The target is a stress-response A/B barrel domain-containing protein from Pleosporomycetidae, a group of fungi, and the sequence shown may be one domain of it. The binder is an antibody Fv, a paired heavy and light variable domain. Every structure and every effect on binding described here is computed; none has been measured in a laboratory.

Target: MPQIQRLTLFKIPDAADLDQALAAYAKLEANNQKDGKPYILQMKAYKLHEDERSQGYTLAARTVFASLDDMKYYDNDCPAHGELKATVKPLIKGGPPLVLYMDF

Starting antibody: VH: EVQLVESGGGLVQPGGSLRLSCAASGLVSKNSQQRWVRQAPGKGLEWVSLITYGGSTLYADSVKGRFIISRHNSKNILYLQMNSLRAEDTAVYFCARVDSKTGLKVWGQGTAVTVSA VL: DIQLTQSPSFLSASVGDRVTITCRASQGVDDFLAWYQQKPGRAPKLLIYAADWLVSGVPSRFSGSGSGTVFTLTISSLQPEDFATYYCQQLYDDRATFGQGTKLEIK

The two are predicted to dock like this:
């Protein structure tokens, strides 16, 4: 079964809020666990360059999972991701995150 | 503005066939899923079928093997070929597409299909 | 399939009332949950997407909340035009199933 690459794009207009979101992704990298083990195969978040074609998106996060089941765990059951969502959701303006995923 | 217009509905006997069309105008996303949803009289909304950007198709179990979703990309038309129709297929059929500007689903007004002896 | 169960199936209320409709999913759907309003003879109208994002042009008296398996639609002060049937829809998988609907009637 193929690995799953996921891109999550956020509209976070305030610079201090962007730093807070990046810190939240660093915590996710440190704390993600499934059955007591890290399960996110690759993870990095990036500030985006300002460009009108980016349509207000300012942060991109890339996560890679071993399977769709691991991504479903990430969505619904991962406590570390739950903490990230609680931190980042109030920082988002102008629309929810754009979530894209594909075979990797 | 995006507008979707369904057509091809009507009265048909059980075992018959109909072909529904959904013509789109305005800025609809050509890179997203296109869907049929139906609603029987006095009942709730029921997902029927979709076709992905890449052309993959998916069907509700109740219609699998009898209905065929297809599209004509250059004419911006979505189709539903309905074969071996049954009384339980009686419904208003809506198409749904994605508005390119908003990224949100837009619905047509629906076309009525009645399957009656 | 991911099943969505709405409660109540019928709700009788007066203009000015606050009402809450609940949608429960059989599996986690994260925040990929939409709410629709439908009036008789009309197509469904999208009110809320991604659990709690209000569609532009929808009155602010409509709000949504929830994540995972339990979601709510709230109308803070009913208006005459709000008497309709309301549906939730999950968009977590391709089947994009609907709840059975909640009919909101004038008392």
């Amino acid at each position: 079964m193929p690995q799953i690459q996921r891109l999550t794009l956020f509209k976070i207009p305030d610079a201090a809020d962007l730093d807070q979101a990046l810190a939240a992704y660093a915590k996710l990298e440190a704390n993600n666990q499934k059955d007591g083990k890290p399960y996110i195969l690759q993870m990095k978040a990036y500030k985006l360059h300002e460009d009108e074609r980016s349509q207000g998106y300012t942060l991109a996060a890339r996560t890679v999972f071993a399977s769709l089941d691991d991504m479903k765990y990430y969505d619904n059951d991962c406590p570390a991701h739950g903490e990230l969502k609680a931190t980042v959701k109030p920082l988002i303006k102008g629309g929810p995150p754009l979530v894209l995923y594909m075979d990797f | 503005e995006v507008q979707l217009v369904e057509s091809g509905g009507g009265l048909v006997q059980p075992g018959g066939s109909l072909r529904l069309s959904c013509a789109a105008s305005g800025l609809v996303s050509k890179n997203s899923q296109q869907r049929w949803v139906r609603q029987a009289p006095g009942k709730g909304l029921e997902w029927v079928s979709l076709i992905t950007y890449g052309g993959s198709t998916l069907y509700a179990d109740s219609v699998k093997g009898r209905f065929i979703i297809s599209r004509h990309n250059s004419k911006n038309i979505l189709y539903l070929q309905m074969n071996s129709l049954r009384a339980e297929d009686t419904a208003v059929y809506f198409c749904a597409r994605v508005d390119s500007k908003t990224g949100l689903k837009v619905w047509g007004q629906g076309t009525a299909v009645t399957v009656s002896a | 399939d991911i099943q969505l169960t709405q409660s109540p199936s019928f709700l009788s209320a007066s203009v000015g009332d606050r009402v809450t409709i609940t949608c429960r999913a059989s599996q986690g759907v994260d925040d990929f949950l939409a709410w629709y309003q439908q009036k008789p003879g009309r197509a469904p109208k999208l009110l809320i997407y991604a659990a709690d994002w209000l569609v532009s042009g929808v009155p602010s008296r409509f709000s949504g909340s929830g994540s995972g398996t339990v979601f709510t639609l709230t109308i803070s002060s009913l208006q005459p035009e709000d008497f309709a049937t309301y549906y939730c829809q999950q968009l977590y998988d391709d089947r994009a199933t609907f709840g059975q609907g909640t009919k909101l009637e004038i008392k």

Residues are numbered sequentially along each chain, and H: and L: mark the antibody's heavy and light chains. The modelled site on the target has two parts. Helical residues K72, D75, N76, K85 and K89 offer mostly charged and polar groups, while the loop I92, K93, G94, G95 and P96 is flatter and greasier. In the starting model the light chain makes the contacts: L:D30 and L:Y92 sit over the helices, L:D52 pairs with target K89, and L:W53 covers the loop. Each variant below is compared with the baseline, the best design so far.

Problem: L:W53, in CDR-L2, lays its large aromatic side chain over target I92, G94, G95 and P96. What happens with W to S at position 53?

Solution: The substitution is predicted to be strongly damaging, and the baseline stays. The model no longer settles on a reliable placement, so no new contacts can be read. Serine is small and polar, and probably cannot replace the broad nonpolar surface that tryptophan offers this loop.

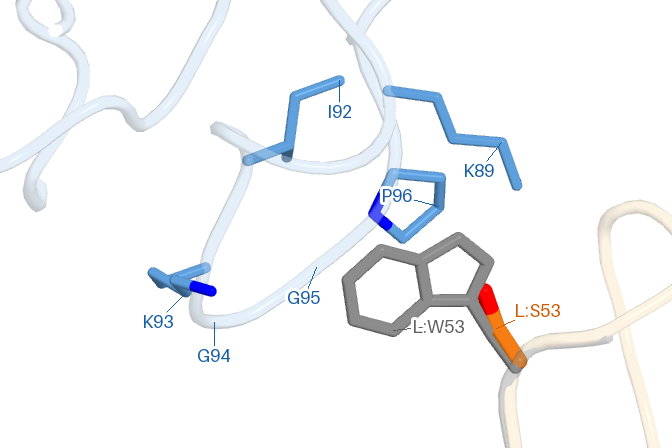
L:W53S, with the old side chain in gray and the new one in orange, placed in the baseline's pose beside target K89, I92, K93, G94, G95 and P96 in blue. The close-ups each come from a single predicted structure, whose polar contacts are dashed; the discussion ignores those that don't recur across predictions.

Problem: L:D52, also in CDR-L2, forms a salt bridge with target K89. D to E at position 52 keeps the negative charge but lengthens the side chain. Is charge alone enough?

Solution: Apparently not, since this variant is predicted to be damaging and the baseline is unchanged. The computed pose is too uncertain to show where the glutamate goes. The added length may suit this spot poorly.

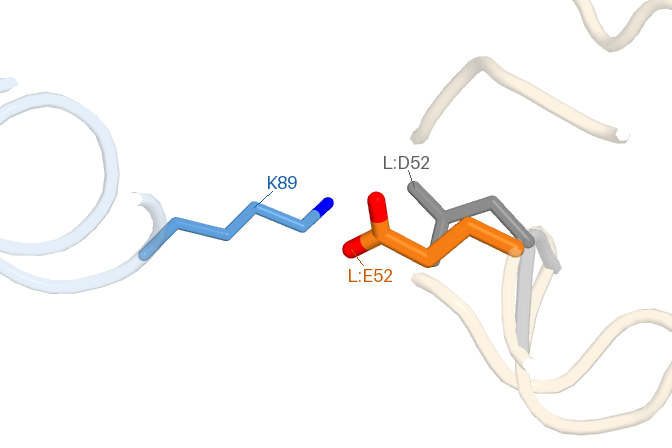
L:D52E beside target K89.

Problem: Back at L:W53, which covers the target's I92-to-P96 loop, W to L at position 53 trades the aromatic rings for a smaller side chain that is still greasy. Can leucine do the job?

Solution: The prediction is again damaging, though less severely than for serine, and the baseline stands. No dependable pose emerges. Leucine keeps the nonpolar character but not the size or the flat aromatic face, which suggests that greasiness alone does not satisfy the loop.

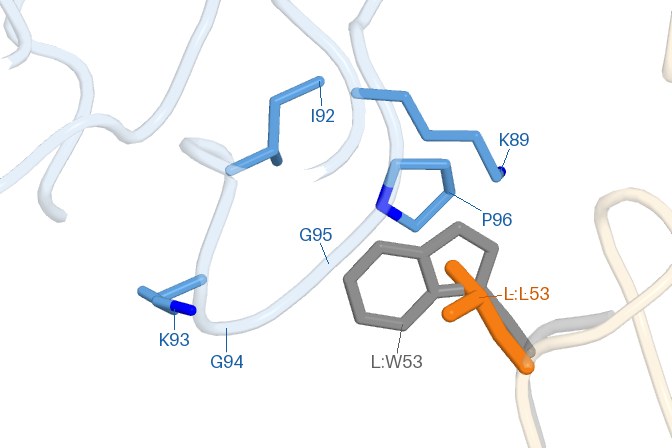
L:W53L placed in the baseline's pose, beside target K89, I92, K93, G94, G95 and P96.

Problem: This variant has two substitutions, D to I at L: position 30 and A to P at L: position 50. L:D30, in CDR-L1, forms a salt bridge with target K85, rests against D75 despite the like charge, and hydrogen-bonds to N76 through its own backbone. L:A50, in CDR-L2, touches P96. How does the pair fare?

Solution: Together they are predicted to be strongly damaging, so neither is carried forward. The modelled interface loses its definition. Isoleucine has no charge to offer K85, a likely part of the cost, but the proline's share cannot be separated out.

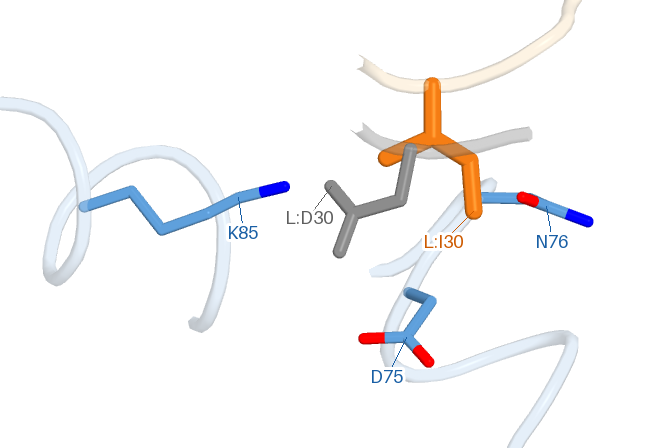
L:D30I beside target D75, N76 and K85.

Problem: L:Y92, in CDR-L3, packs against target K72 and D75 and hydrogen-bonds to D75 and N76. L:G28, in CDR-L1, reaches N76 through a backbone hydrogen bond. What do Y to F at position 92 and G to E at position 28 do together?

Solution: A strongly damaging effect is predicted, and the baseline holds. The variant has no trustworthy pose. Phenylalanine keeps the ring but lacks tyrosine's hydroxyl, while glutamate brings a negative charge near D75. Either could contribute, and this variant does not say which matters more.

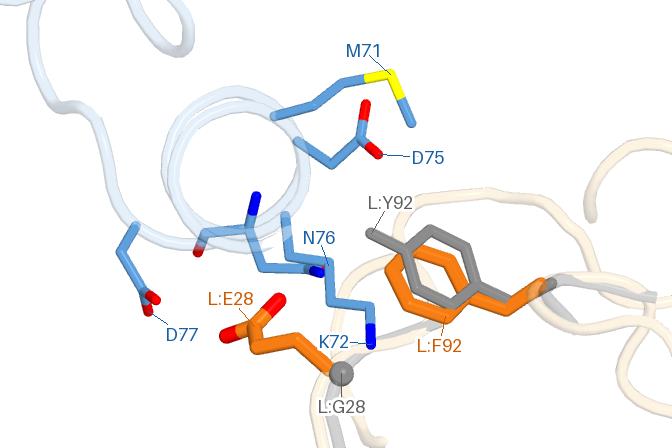
L:Y92F and L:G28E placed in the baseline's pose, beside target M71, K72, D75, N76 and D77.

Problem: L:D94 is in CDR-L3 but has no steady contact with the target. Does D to N at position 94, which removes a negative charge, change anything?

Solution: It is predicted to be advantageous, and L:N94 joins the baseline. The new asparagine has no steady target contact either, so the contacts do not explain the gain.

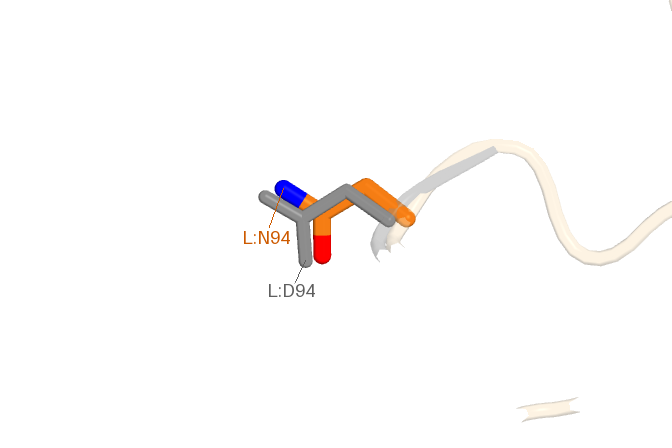
L:D94N, with no target residue close enough to be drawn.

Problem: The next variant combines D to E at L: position 52 with Y to N at L: position 92. The aspartate pairs with target K89; the tyrosine packs on K72 and D75 and hydrogen-bonds to D75. Can a smaller polar group stand in for the tyrosine when L:52 changes too?

Solution: The combination is predicted to be strongly damaging and is dropped. Its binding pose is not resolved with confidence. Asparagine can hydrogen-bond but has no aromatic ring to cover K72 and D75, a plausible loss, though the L:52 substitution may share the blame.

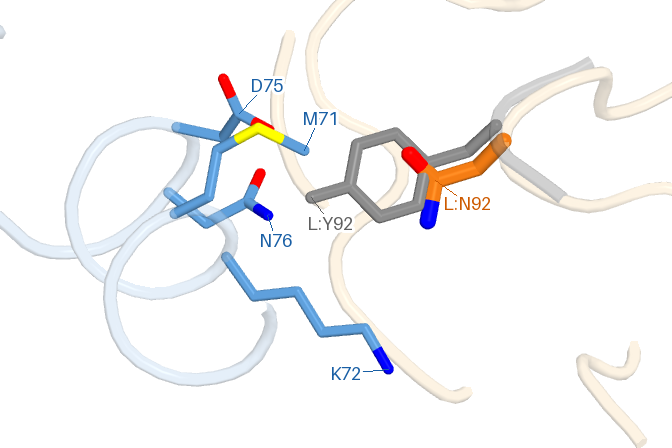
L:Y92N placed in the baseline's pose, beside target M71, K72, D75 and N76.

Problem: Now L:Y92 changes alone, with Y to D at position 92. The tyrosine's packing on target K72 and D75 and its hydrogen bond to D75 are at stake. Does a negative charge near K72 compensate?

Solution: No compensation is seen: the substitution is predicted to be strongly damaging, and the baseline remains. Again the model gives no firm placement. Aspartate lacks the ring and would put a negative charge near the like-charged D75, which probably counts against it.

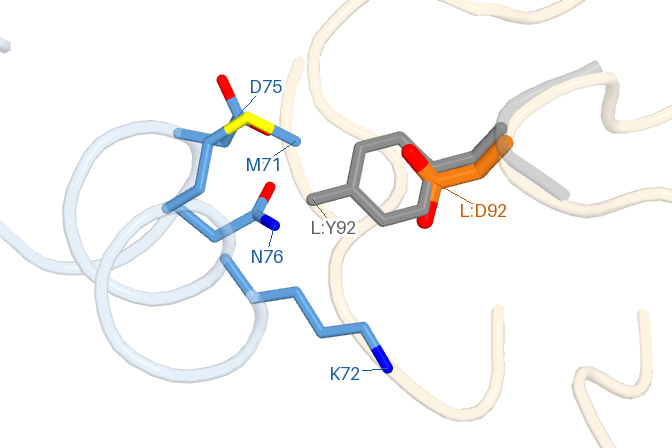
L:Y92D placed in the baseline's pose, beside target M71, K72, D75 and N76.

Problem: Two residues without steady target contacts change together: K to P at H: position 105, in CDR-H3, and N to D at L: position 94, which restores the starting residue there. Do they matter?

Solution: As a pair they are predicted to be damaging, so the baseline keeps H:K105 and L:N94. Neither new residue gains a steady contact. The result agrees with the earlier preference for asparagine at L:94, but the proline could equally be responsible.

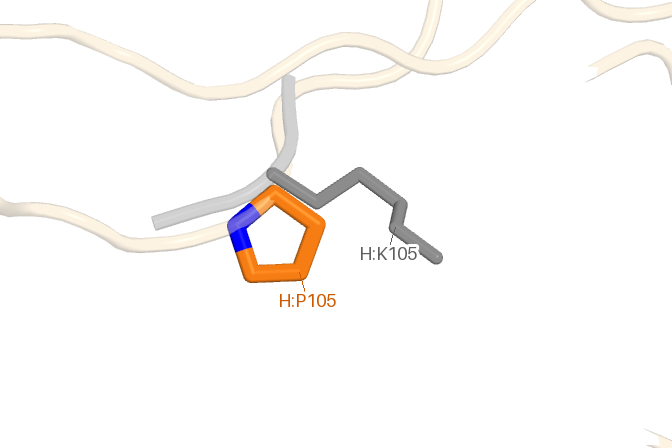
H:K105P, with no target residue close enough to be drawn.

Problem: D to E at L: position 52 returns by itself, now alongside L:N94. The aspartate still has its salt bridge with target K89. Does the longer acid fare differently in this setting?

Solution: It is still predicted to be damaging, and L:D52 stays. This time the pose is readable: glutamate keeps the salt bridge and also packs on K89. The listed contacts therefore do not account for the loss; a cost of the extra length is only a guess.

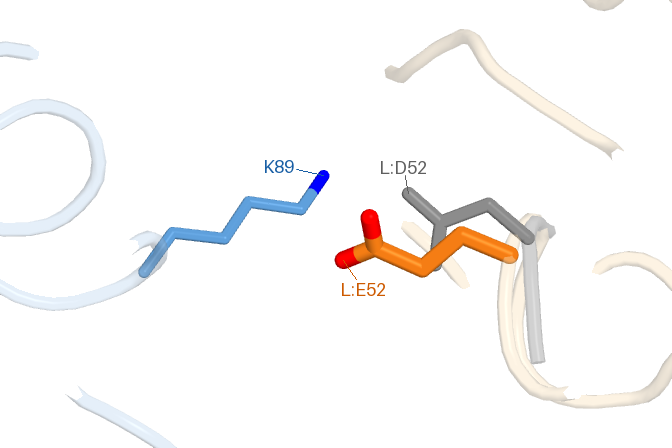
L:D52E beside target K89, in the variant that carries L:N94.

Problem: G to Q at H: position 103, in CDR-H3, is paired with D to E at L: position 31, in CDR-L1. Neither original residue has a steady target contact. Can a longer acid at L:31 find a partner?

Solution: The pair is predicted to be advantageous, and both substitutions enter the baseline. L:E31 now forms a salt bridge with target K89, while H:Q103 still makes no steady contact. The new charge pairing is a reasonable explanation, but the glutamine's contribution is untested.

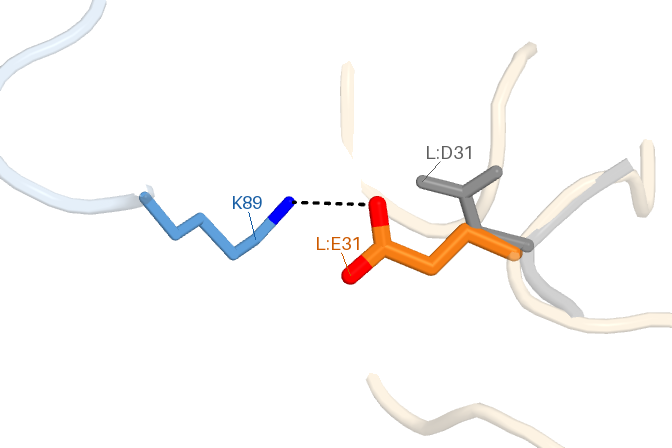
L:D31E beside target K89.

Problem: H:V28, in CDR-H1, has no steady contact with the target. What does V to T at position 28, a swap to a more polar side chain of similar size, do?

Solution: Very little: it is predicted to be tolerated, with binding about the same, and the baseline keeps valine. Threonine makes no steady contact either, which fits a position away from the interface.

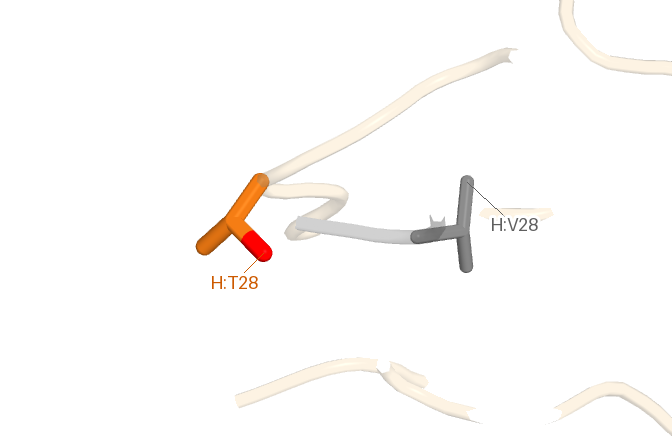
H:V28T, with the earlier binder laid onto the new pose and no target residue close enough to be drawn.

Problem: G to D at H: position 54, in CDR-H2, comes with F to A at L: position 32, in CDR-L1. The glycine has no steady target contact, and the phenylalanine only grazes target V99. Is that aromatic ring needed?

Solution: Not in this combination, which is predicted to be advantageous; both substitutions are carried forward. Neither new residue has a steady target contact, so the contacts leave the gain unexplained, and it cannot be assigned to one substitution.

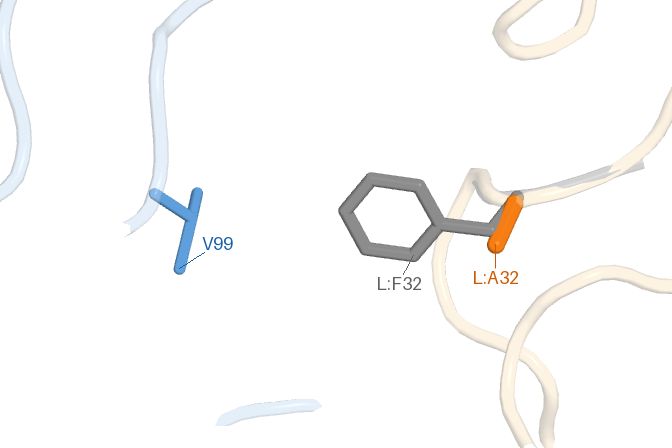
L:F32A beside target V99.

Problem: V to T at H: position 28 is tried again on the updated baseline. The valine still lacks a steady target contact. Does the new background change its effect?

Solution: The substitution is again predicted to be tolerated, with no clear gain or loss, and valine stays. Threonine remains without a steady contact, consistent with a position that has little direct say in binding.

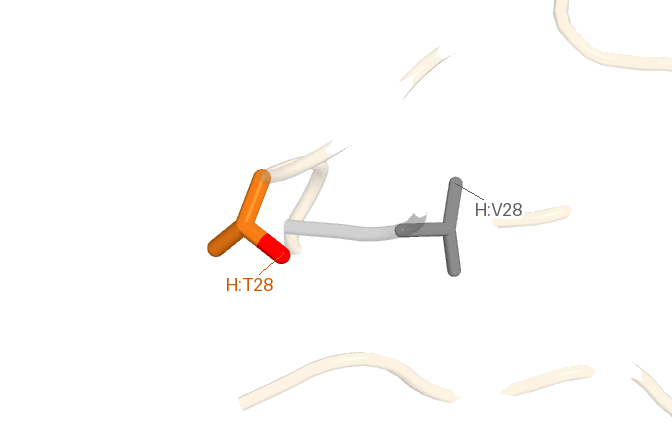
H:V28T on the updated baseline, with the earlier binder laid onto the new pose and no target residue close enough to be drawn.

Problem: L:Y92 packs on target K72 and D75 and hydrogen-bonds to D75 and N76. Y to E at position 92 offers a longer acid than the aspartate tried before. Does the extra reach help?

Solution: The change is predicted to be strongly damaging, and the baseline is kept. No confident arrangement is found. Like aspartate, glutamate lacks the aromatic ring and carries a charge that D75 would likely repel.

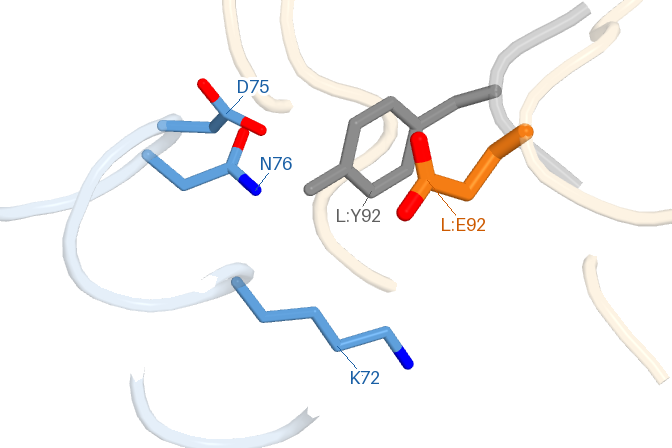
L:Y92E beside target K72, D75 and N76.

The overall best is the baseline carrying L:D94N, H:G103Q, L:D31E, H:G54D and L:F32A. It is predicted to be far better than the starting antibody, with a confident modelled interface.

Final antibody: VH: EVQLVESGGGLVQPGGSLRLSCAASGLVSKNSQQRWVRQAPGKGLEWVSLITYDGSTLYADSVKGRFIISRHNSKNILYLQMNSLRAEDTAVYFCARVDSKTQLKVWGQGTAVTVSA VL: DIQLTQSPSFLSASVGDRVTITCRASQGVDEALAWYQQKPGRAPKLLIYAADWLVSGVPSRFSGSGSGTVFTLTISSLQPEDFATYYCQQLYDNRATFGQGTKLEIK

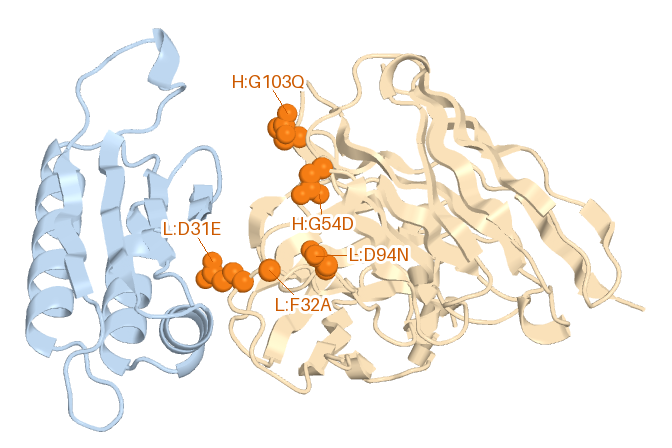
The whole final complex, with the target in pale blue, the binder in pale orange, and the side chains that differ from the start as orange spheres.

What does this target want from a binder? The predictions favor a light chain that meets the helices with charge and the loop with a broad aromatic surface. At L:53, tryptophan covers I92 through P96, and neither a small polar residue nor leucine replaces it. At L:92, tyrosine supplies both a ring and hydrogen bonds beside K72, D75 and N76. Acids are predicted to fail there on their own; asparagine and phenylalanine fail only in combinations, so their verdict is less certain.

The lysines call for negative charge, placed with care. Aspartate at L:52 pairs with K89 and is favored over glutamate, even when glutamate keeps the salt bridge. Glutamate at L:31 adds a second partner for K89, though its benefit is seen only alongside H:G103Q. Aspartate at L:30 pairs with K85, and losing it is a likely but unisolated cost. Near D75, extra negative charge is best avoided at L:92.

Away from the contacts, asparagine is favored over aspartate at L:94 for reasons the model does not show, and H:28 accepts valine or threonine alike. Alanine at L:32 is acceptable alongside H:G54D, so the small contact with V99 seems dispensable. The safest course the predictions suggest is to hold L:W53, L:Y92 and L:D52 fixed and explore around them.